Student: The target is an MTH865-like family protein: MTVRDDIHGQIVAGLKGAKFPINTPEELLAAFPAGADTTCRSGDLAVTAGEAGKLLTAADFPFKDAKQVADTIVDRAGL

The starting antibody Fv is: VH: QVQLVQSGAEVRKPGASVKVSCKASGDDVKYTAISWVRQAPGQGLEWMGGIIMILGKANYAQAFQGRVTITANESTSTAYMELSSLRSEDTAIYYCARKKYKIPAFAYWGAGTLVTVSS VL: DIQMTQSPSTLSASIGDRVTITCRASEGIDNELAWYQQKPGKAPKLLIYKASTLQSGAPSRFSGSGSGTDFTLTISSLQPDDFATYYCQQVYSHPTTFGGGTKLEIK

Predicted complex (target, then binder):
Amino acid sequence: MTVRDDIHGQIVAGLKGAKFPINTPEELLAAFPAGADTTCRSGDLAVTAGEAGKLLTAADFPFKDAKQVADTIVDRAGL
Amino acid sequence: QVQLVQSGAEVRKPGASVKVSCKASGDDVKYTAISWVRQAPGQGLEWMGGIIMILGKANYAQAFQGRVTITANESTSTAYMELSSLRSEDTAIYYCARKKYKIPAFAYWGAGTLVTVSS
Amino acid sequence: DIQMTQSPSTLSASIGDRVTITCRASEGIDNELAWYQQKPGKAPKLLIYKASTLQSGAPSRFSGSGSGTDFTLTISSLQPDDFATYYCQQVYSHPTTFGGGTKLEIK
């Protein structure tokens, strides 16, 4: 289990009930259980959904599924 | 095109602190994590910690928790590693390193910064 | 933490030899292993990632194999440029850890 896989899995799980496609950053944050405050952890690393939004751009939308969101975030974080 | 440029060699007394810089340039630099890896003379490689540049979020190896602080200035694409309460055993070359986008290994390394701690 | 044990610590070989260096993880790491070459006074250089994927620019005489806990780096025909120290690294779990190194010397 890598830091990458740990964070990736938590993002996918956090978006389990989301309706796709997600077209805007606002829709994405609202899809997480605690909105922008939703936190993913691995070791001493903790990242909120709001912080992870800094890794995304308008051109990334729409997202078709939770895997695409998770892939984009962990790739952009350098994980 | 990717470069990691580190600050120059440092000499310190035991008990002091040292801060080493690593300026990153090239493609995708803001979307990457910078790691710090040290190597004592004649010894192997030891990961100390790293930072996700754009988020300013650091993480540390347990052995260095409490003595090392890793920070970044995103606007200058520069990571810093500060090691406190120096001991002679901390004499080492300190490297910064990063992954290439989607390659899960350190594809890019700085030239290293020698830190000498003399009693 | 995952311990990475390299063997041998020192290896003497001649130009043209087939050389094998081993790395063992204290627990399963799938294929999340990298190999580095380091020459004196230089930073490490990535050779292989994902246990067996050759990094761009690395010579094709280098190959990696293994999964789980046991990994090997092979040099099919040793060249003068290959005399260096080699490190494995697990990137499976935090903290990432390195093997102790294998110094490859000319016989």

Where do they meet?

Tutor: Here, every structure and binding effect is inferred by computation, not observed. HC and LC mark the antibody's heavy and light chains, numbered sequentially; unmarked residues are the target's. The site spans M1 to R4, the stretch from S42 to V47, helical E51, K54 and L55, and D75 to L79. HC CDR-H2 meets the middle segments, with HC K57 forming a salt bridge to E51.

Student: The first step is HC I52N + HC I54S + LC Y92F. HC I52 rests on L45 and A77, HC I54 on K54 and L55, and LC Y92 grazes M1 and T2. Does this disrupt association?

Tutor: Yes, severely, in the prediction. No reliable pose emerges. Small polar side chains probably suit these greasy contacts poorly.

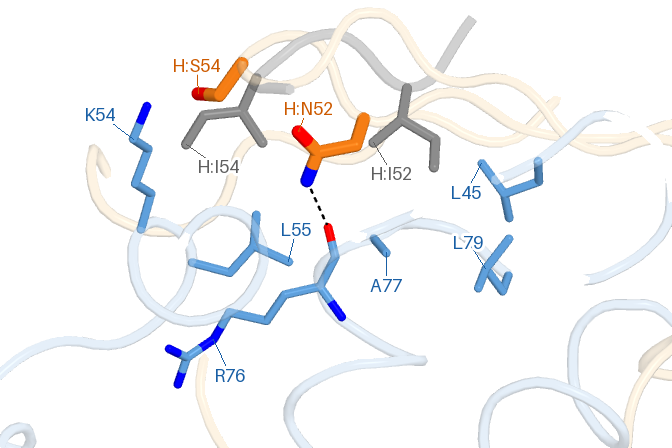
HC I52N + HC I54S near L45, K54, L55 and A77, with old side chains gray, new ones orange and target residues blue. Throughout, dashed lines are the polar contacts of just the one model drawn; a bond that most other predictions lack is treated as absent in the text.

Student: Take HC A33I + LC E32Y + LC Y92F. HC A33 brushes A77 and G78, LC E32 has no stable contact, and LC Y92 grazes M1 and T2. Is binding lower or higher?

Tutor: Predicted binding is far lower, again without a trustworthy pose. Isoleucine may crowd the A77 backbone, but the other edits could also be responsible.

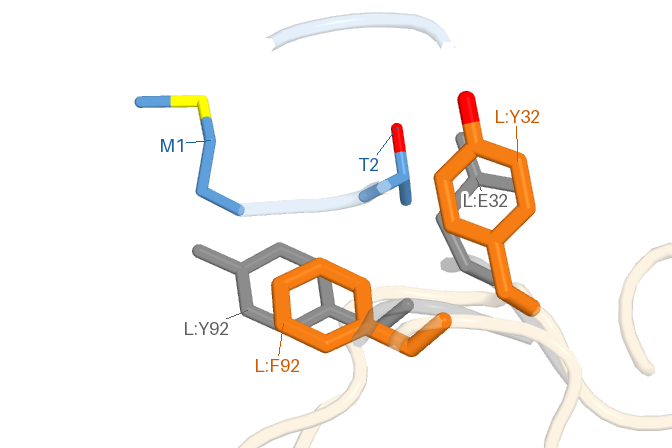
LC Y92F + LC E32Y beside M1 and T2.

Student: In HC I54L + HC Y101K + HC K102R, the old residues respectively lie against K54 and L55, lie against D75 and R76, and skim D75. Is this a gain-of-binding variant?

Tutor: Yes, a predicted gain, making it the best design so far. HC L54 keeps L55, HC K101 meets D75, and HC R102 forms a salt bridge with D75. That pairing plausibly outweighs like charges meeting: HC R102 near R4, and LC E32 near D5.

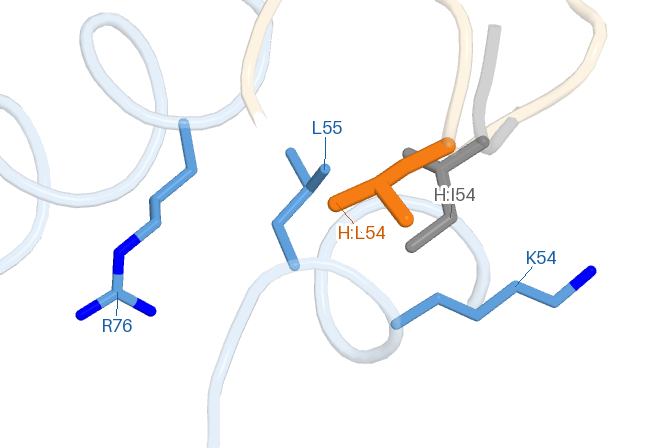
HC I54L with K54, L55 and R76.

Student: Next is HC T32V + HC I52M + LC Y92M. HC T32 skims R76 to G78, HC I52 covers L45 and A77, and LC Y92 now leans on M1, hydrogen-bonding to the M1 and T2 backbone. Is association disrupted?

Tutor: Yes, the model weakens it. HC M52 additionally reaches L79, but LC M92 lacks those hydrogen bonds, which may cost more.

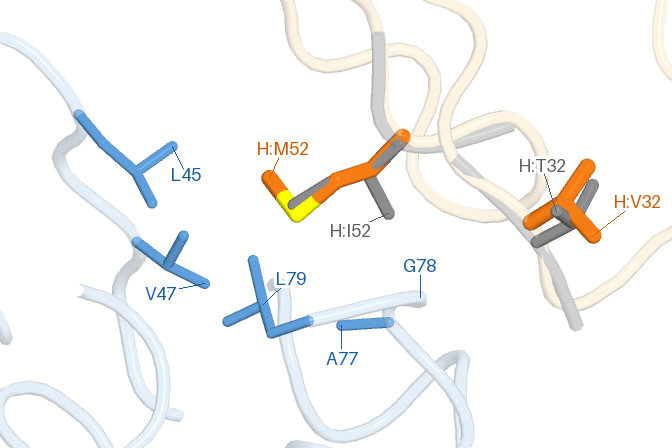
HC I52M + HC T32V among L45, A77, G78 and L79.

Student: HC Y31P + HC K101S replaces residues that press on R76 and D75, respectively. Lower or higher binding?

Tutor: Lower, as computed. HC P31 has no lasting contact and HC S101 hardly reaches D75. HC T32 picks up R76 and G78, apparently too little to replace a ring and a positive charge.

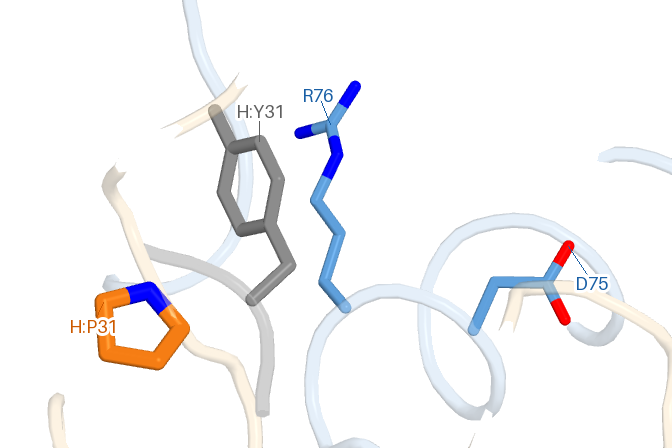
HC Y31P beside D75 and R76.

Student: Consider HC T32S + HC A33S + HC N59D. The old residues lightly touch R76 to G78, A77 and G78, and D44 and L45, respectively. Does this gain binding?

Tutor: Yes, it is predicted to, and becomes the best design so far. HC S33 hydrogen-bonds to the A77 backbone, a likely benefit of a small hydroxyl. HC D59 settles against L45, though close to the similarly charged D44.

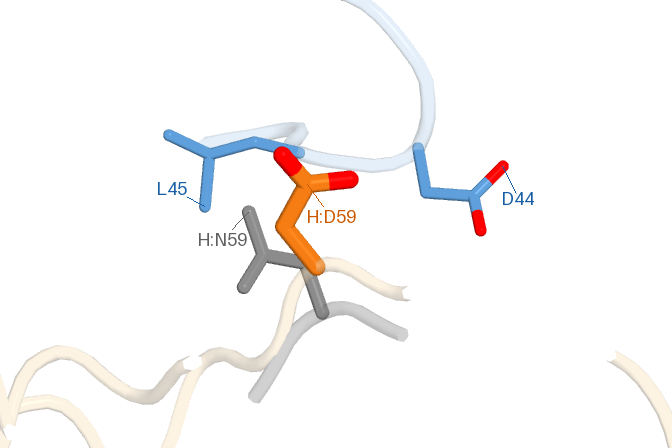
HC N59D next to D44 and L45.

Student: What about HC L54I + HC D59N + LC T96S? HC L54 contacts L55, HC D59 sits by D44 and L45, and LC T96 has no regular partner. Does association suffer?

Tutor: Yes, the predicted loss is large. HC I54 still meets L55, HC N59 only grazes D44 and L45, and LC S96 stays uninvolved. These modest changes don't explain the drop.

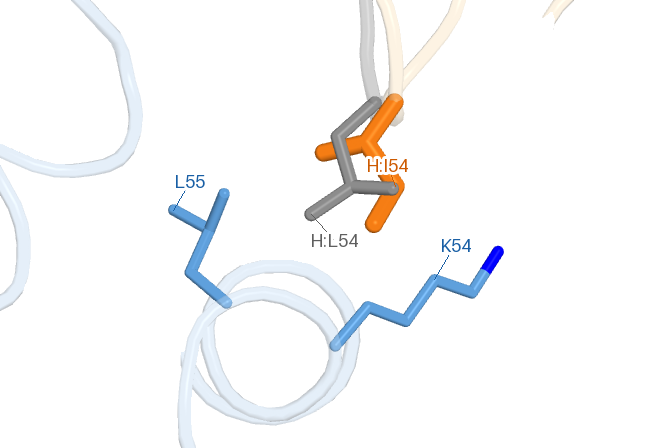
HC L54I beside K54 and L55.

Student: HC L54K + HC D59N + LC Y92W changes those same heavy-chain contacts, plus the tyrosine holding M1 and T2. Which way does binding move?

Tutor: Down, in the model. HC K54 still touches L55, HC N59 rests on D44, and LC W92 keeps M1 and the T2 backbone bond but loses the hydrogen bond to M1. Lysine may be a poor partner for hydrophobic L55.

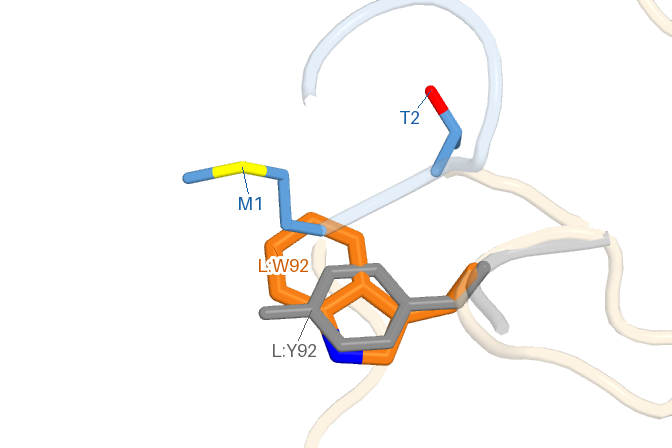
LC Y92W against M1 and T2.

Student: Now HC S32G + HC I52D + HC K99S. HC S32 skims R76 to G78, HC I52 lies on L45, A77 and L79, and HC K99 brushes G78 and L79. Is this a gain?

Tutor: No, a large predicted loss, with no dependable pose. Burying aspartate's charge among hydrophobic residues is a likely cause.

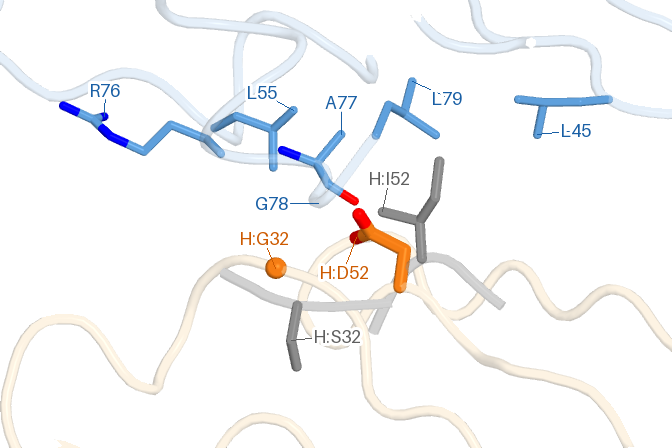
HC I52D + HC S32G near L45, A77, G78 and L79.

Student: Take HC S33W + HC L55N + HC K101R. HC S33 bonds to the A77 backbone, HC L55 covers V47, K54 and L55, and HC K101 meets D75. Is association disrupted?

Tutor: Yes, it is expected to fall sharply, and the pose is unresolved. Tryptophan may not fit where serine does, and asparagine gives up hydrophobic packing.

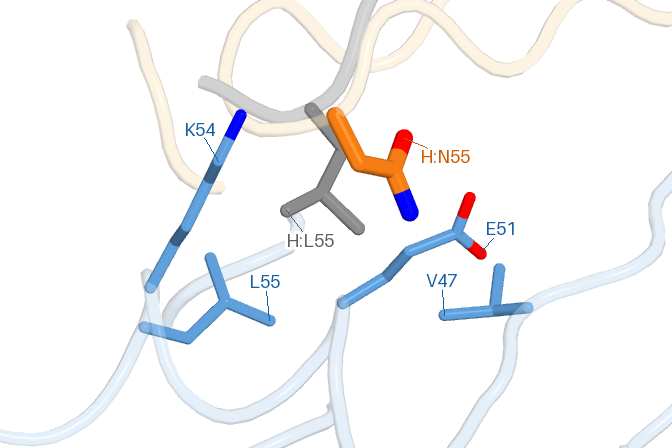
HC L55N, overlaid on the earlier design's pose, with V47, E51, K54 and L55.

Student: HC L54V + HC D59G alters the residue on L55 and the one by D44 and L45. Is binding lower or higher?

Tutor: Predicted binding is lower. HC V54 retains L55, while HC G59 scarcely touches either neighbor. Both are smaller, so looser packing seems likely.

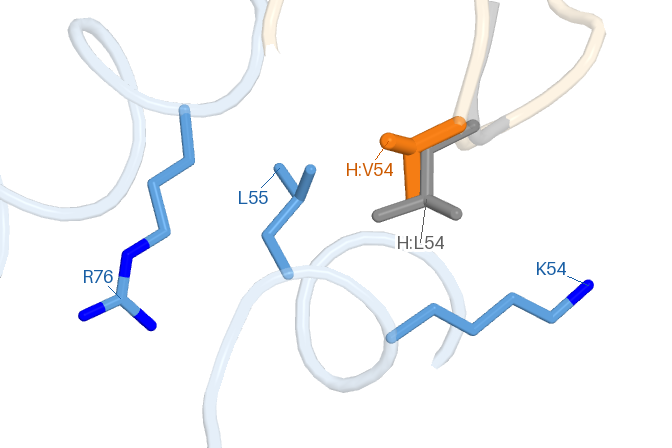
HC L54V with K54, L55 and R76.

Student: In HC K100R + LC Y92W, the lysine has no consistent contact and the tyrosine holds M1 and T2. Does it count as a gain?

Tutor: Yes, a computed gain, giving a new best design so far. HC R100 stays off the target; LC W92 keeps M1 and the T2 backbone bond. The contacts show no clear cause, but the earlier loss with this tryptophan probably involved its companion edits.

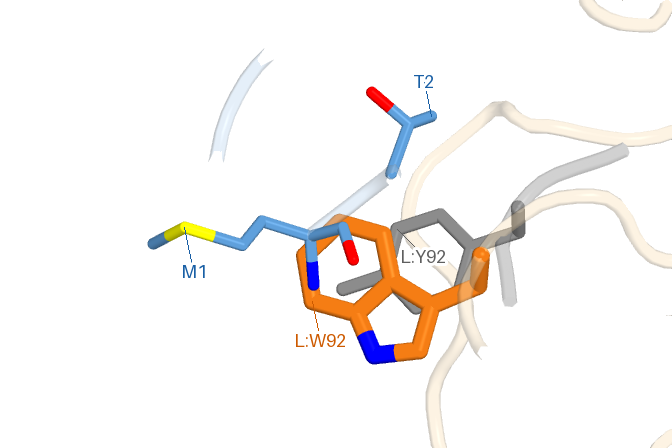
LC Y92W alongside M1 and T2.

Student: Next, HC D59N + HC I103D + LC H94L. HC D59 now packs against D44 and L45, HC I103 has no steady partner, and LC H94 touches V3. Does this disrupt association?

Tutor: No, modelled association improves, and this becomes the best design so far. HC N59 keeps its contacts without the repelling charge, LC L94 offers V3 a hydrophobic partner, and HC D103 makes no stable contact. HC S33 and HC K99 gain hydrogen bonds to the G78 backbone. Any of these could contribute.

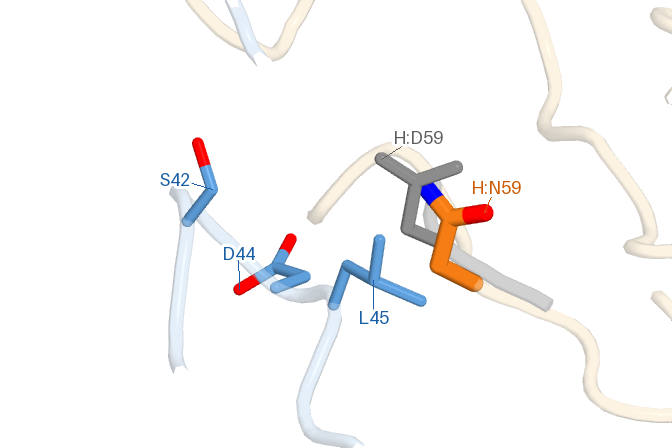
HC D59N near S42, D44 and L45.

Student: HC I52T + HC K101L + LC L94F replaces the residues on L45 and A77, on D75, and on V3. Lower or higher?

Tutor: Much lower, by prediction. LC F94 keeps V3, but HC L101 only brushes D75, HC T52 and HC N59 both lose L45, and HC S33 loses its bond to A77. Uncovering L45 and removing the charge by D75 probably both hurt.

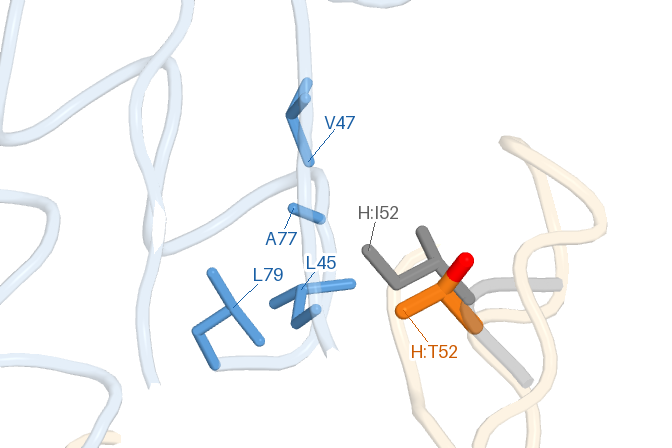
HC I52T among L45, V47, A77 and L79.

Student: Consider HC Y31H + HC S32I + HC P104T. HC Y31 lies on R76, HC S32 skims A77 and G78, and HC P104 grazes T2. Is it a gain?

Tutor: No, predicted binding is essentially unchanged, so the best design so far stays. HC H31 keeps R76 and HC I32 remains peripheral. HC T104 presses on T2 while HC S33 loses its G78 bond, perhaps an even trade.

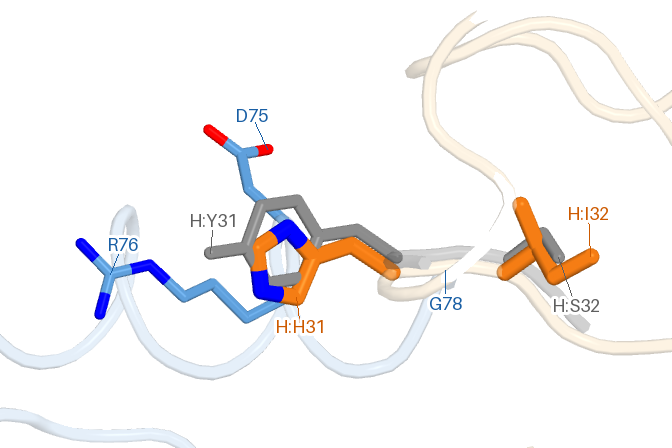
HC Y31H + HC S32I near D75, R76 and G78.

Student: Which design is best overall?

Tutor: The one from the HC D59N + HC I103D + LC H94L step, with a confident modelled interface and far better predicted binding than the start: VH: QVQLVQSGAEVRKPGASVKVSCKASGDDVKYSSISWVRQAPGQGLEWMGGIIMLLGKANYAQAFQGRVTITANESTSTAYMELSSLRSEDTAIYYCARKRKRDPAFAYWGAGTLVTVSS VL: DIQMTQSPSTLSASIGDRVTITCRASEGIDNELAWYQQKPGKAPKLLIYKASTLQSGAPSRFSGSGSGTDFTLTISSLQPDDFATYYCQQVWSLPTTFGGGTKLEIK

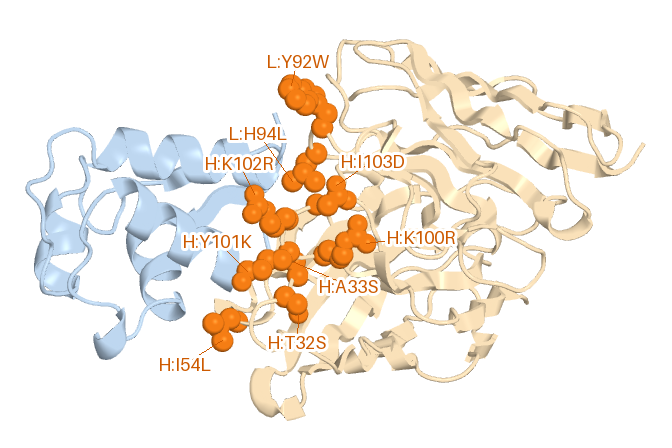
The whole final complex, target pale blue and binder pale orange, with side chains that differ from the start as orange spheres.

Student: What does this target want from a binder?

Tutor: The predictions favor hydrophobic cover for L45, A77 and L55: isoleucine at HC 52 and leucines at HC 54 and HC 55. They favor positive charges, with HC K57 by E51 and HC K101 and HC R102 toward D75. The A77 and G78 backbone suits hydrogen bonds from small HC S33 and from HC K99. A ring at HC 31 meets R76, HC N59 lies on D44 and L45, LC W92 covers M1, and LC L94 covers V3.

Because edits come in groups, individual preferences remain inferences. Still, the predictions argue against polar side chains at HC 52, HC 54 or HC 55, bulk at HC 33, and removing the charge at HC 101.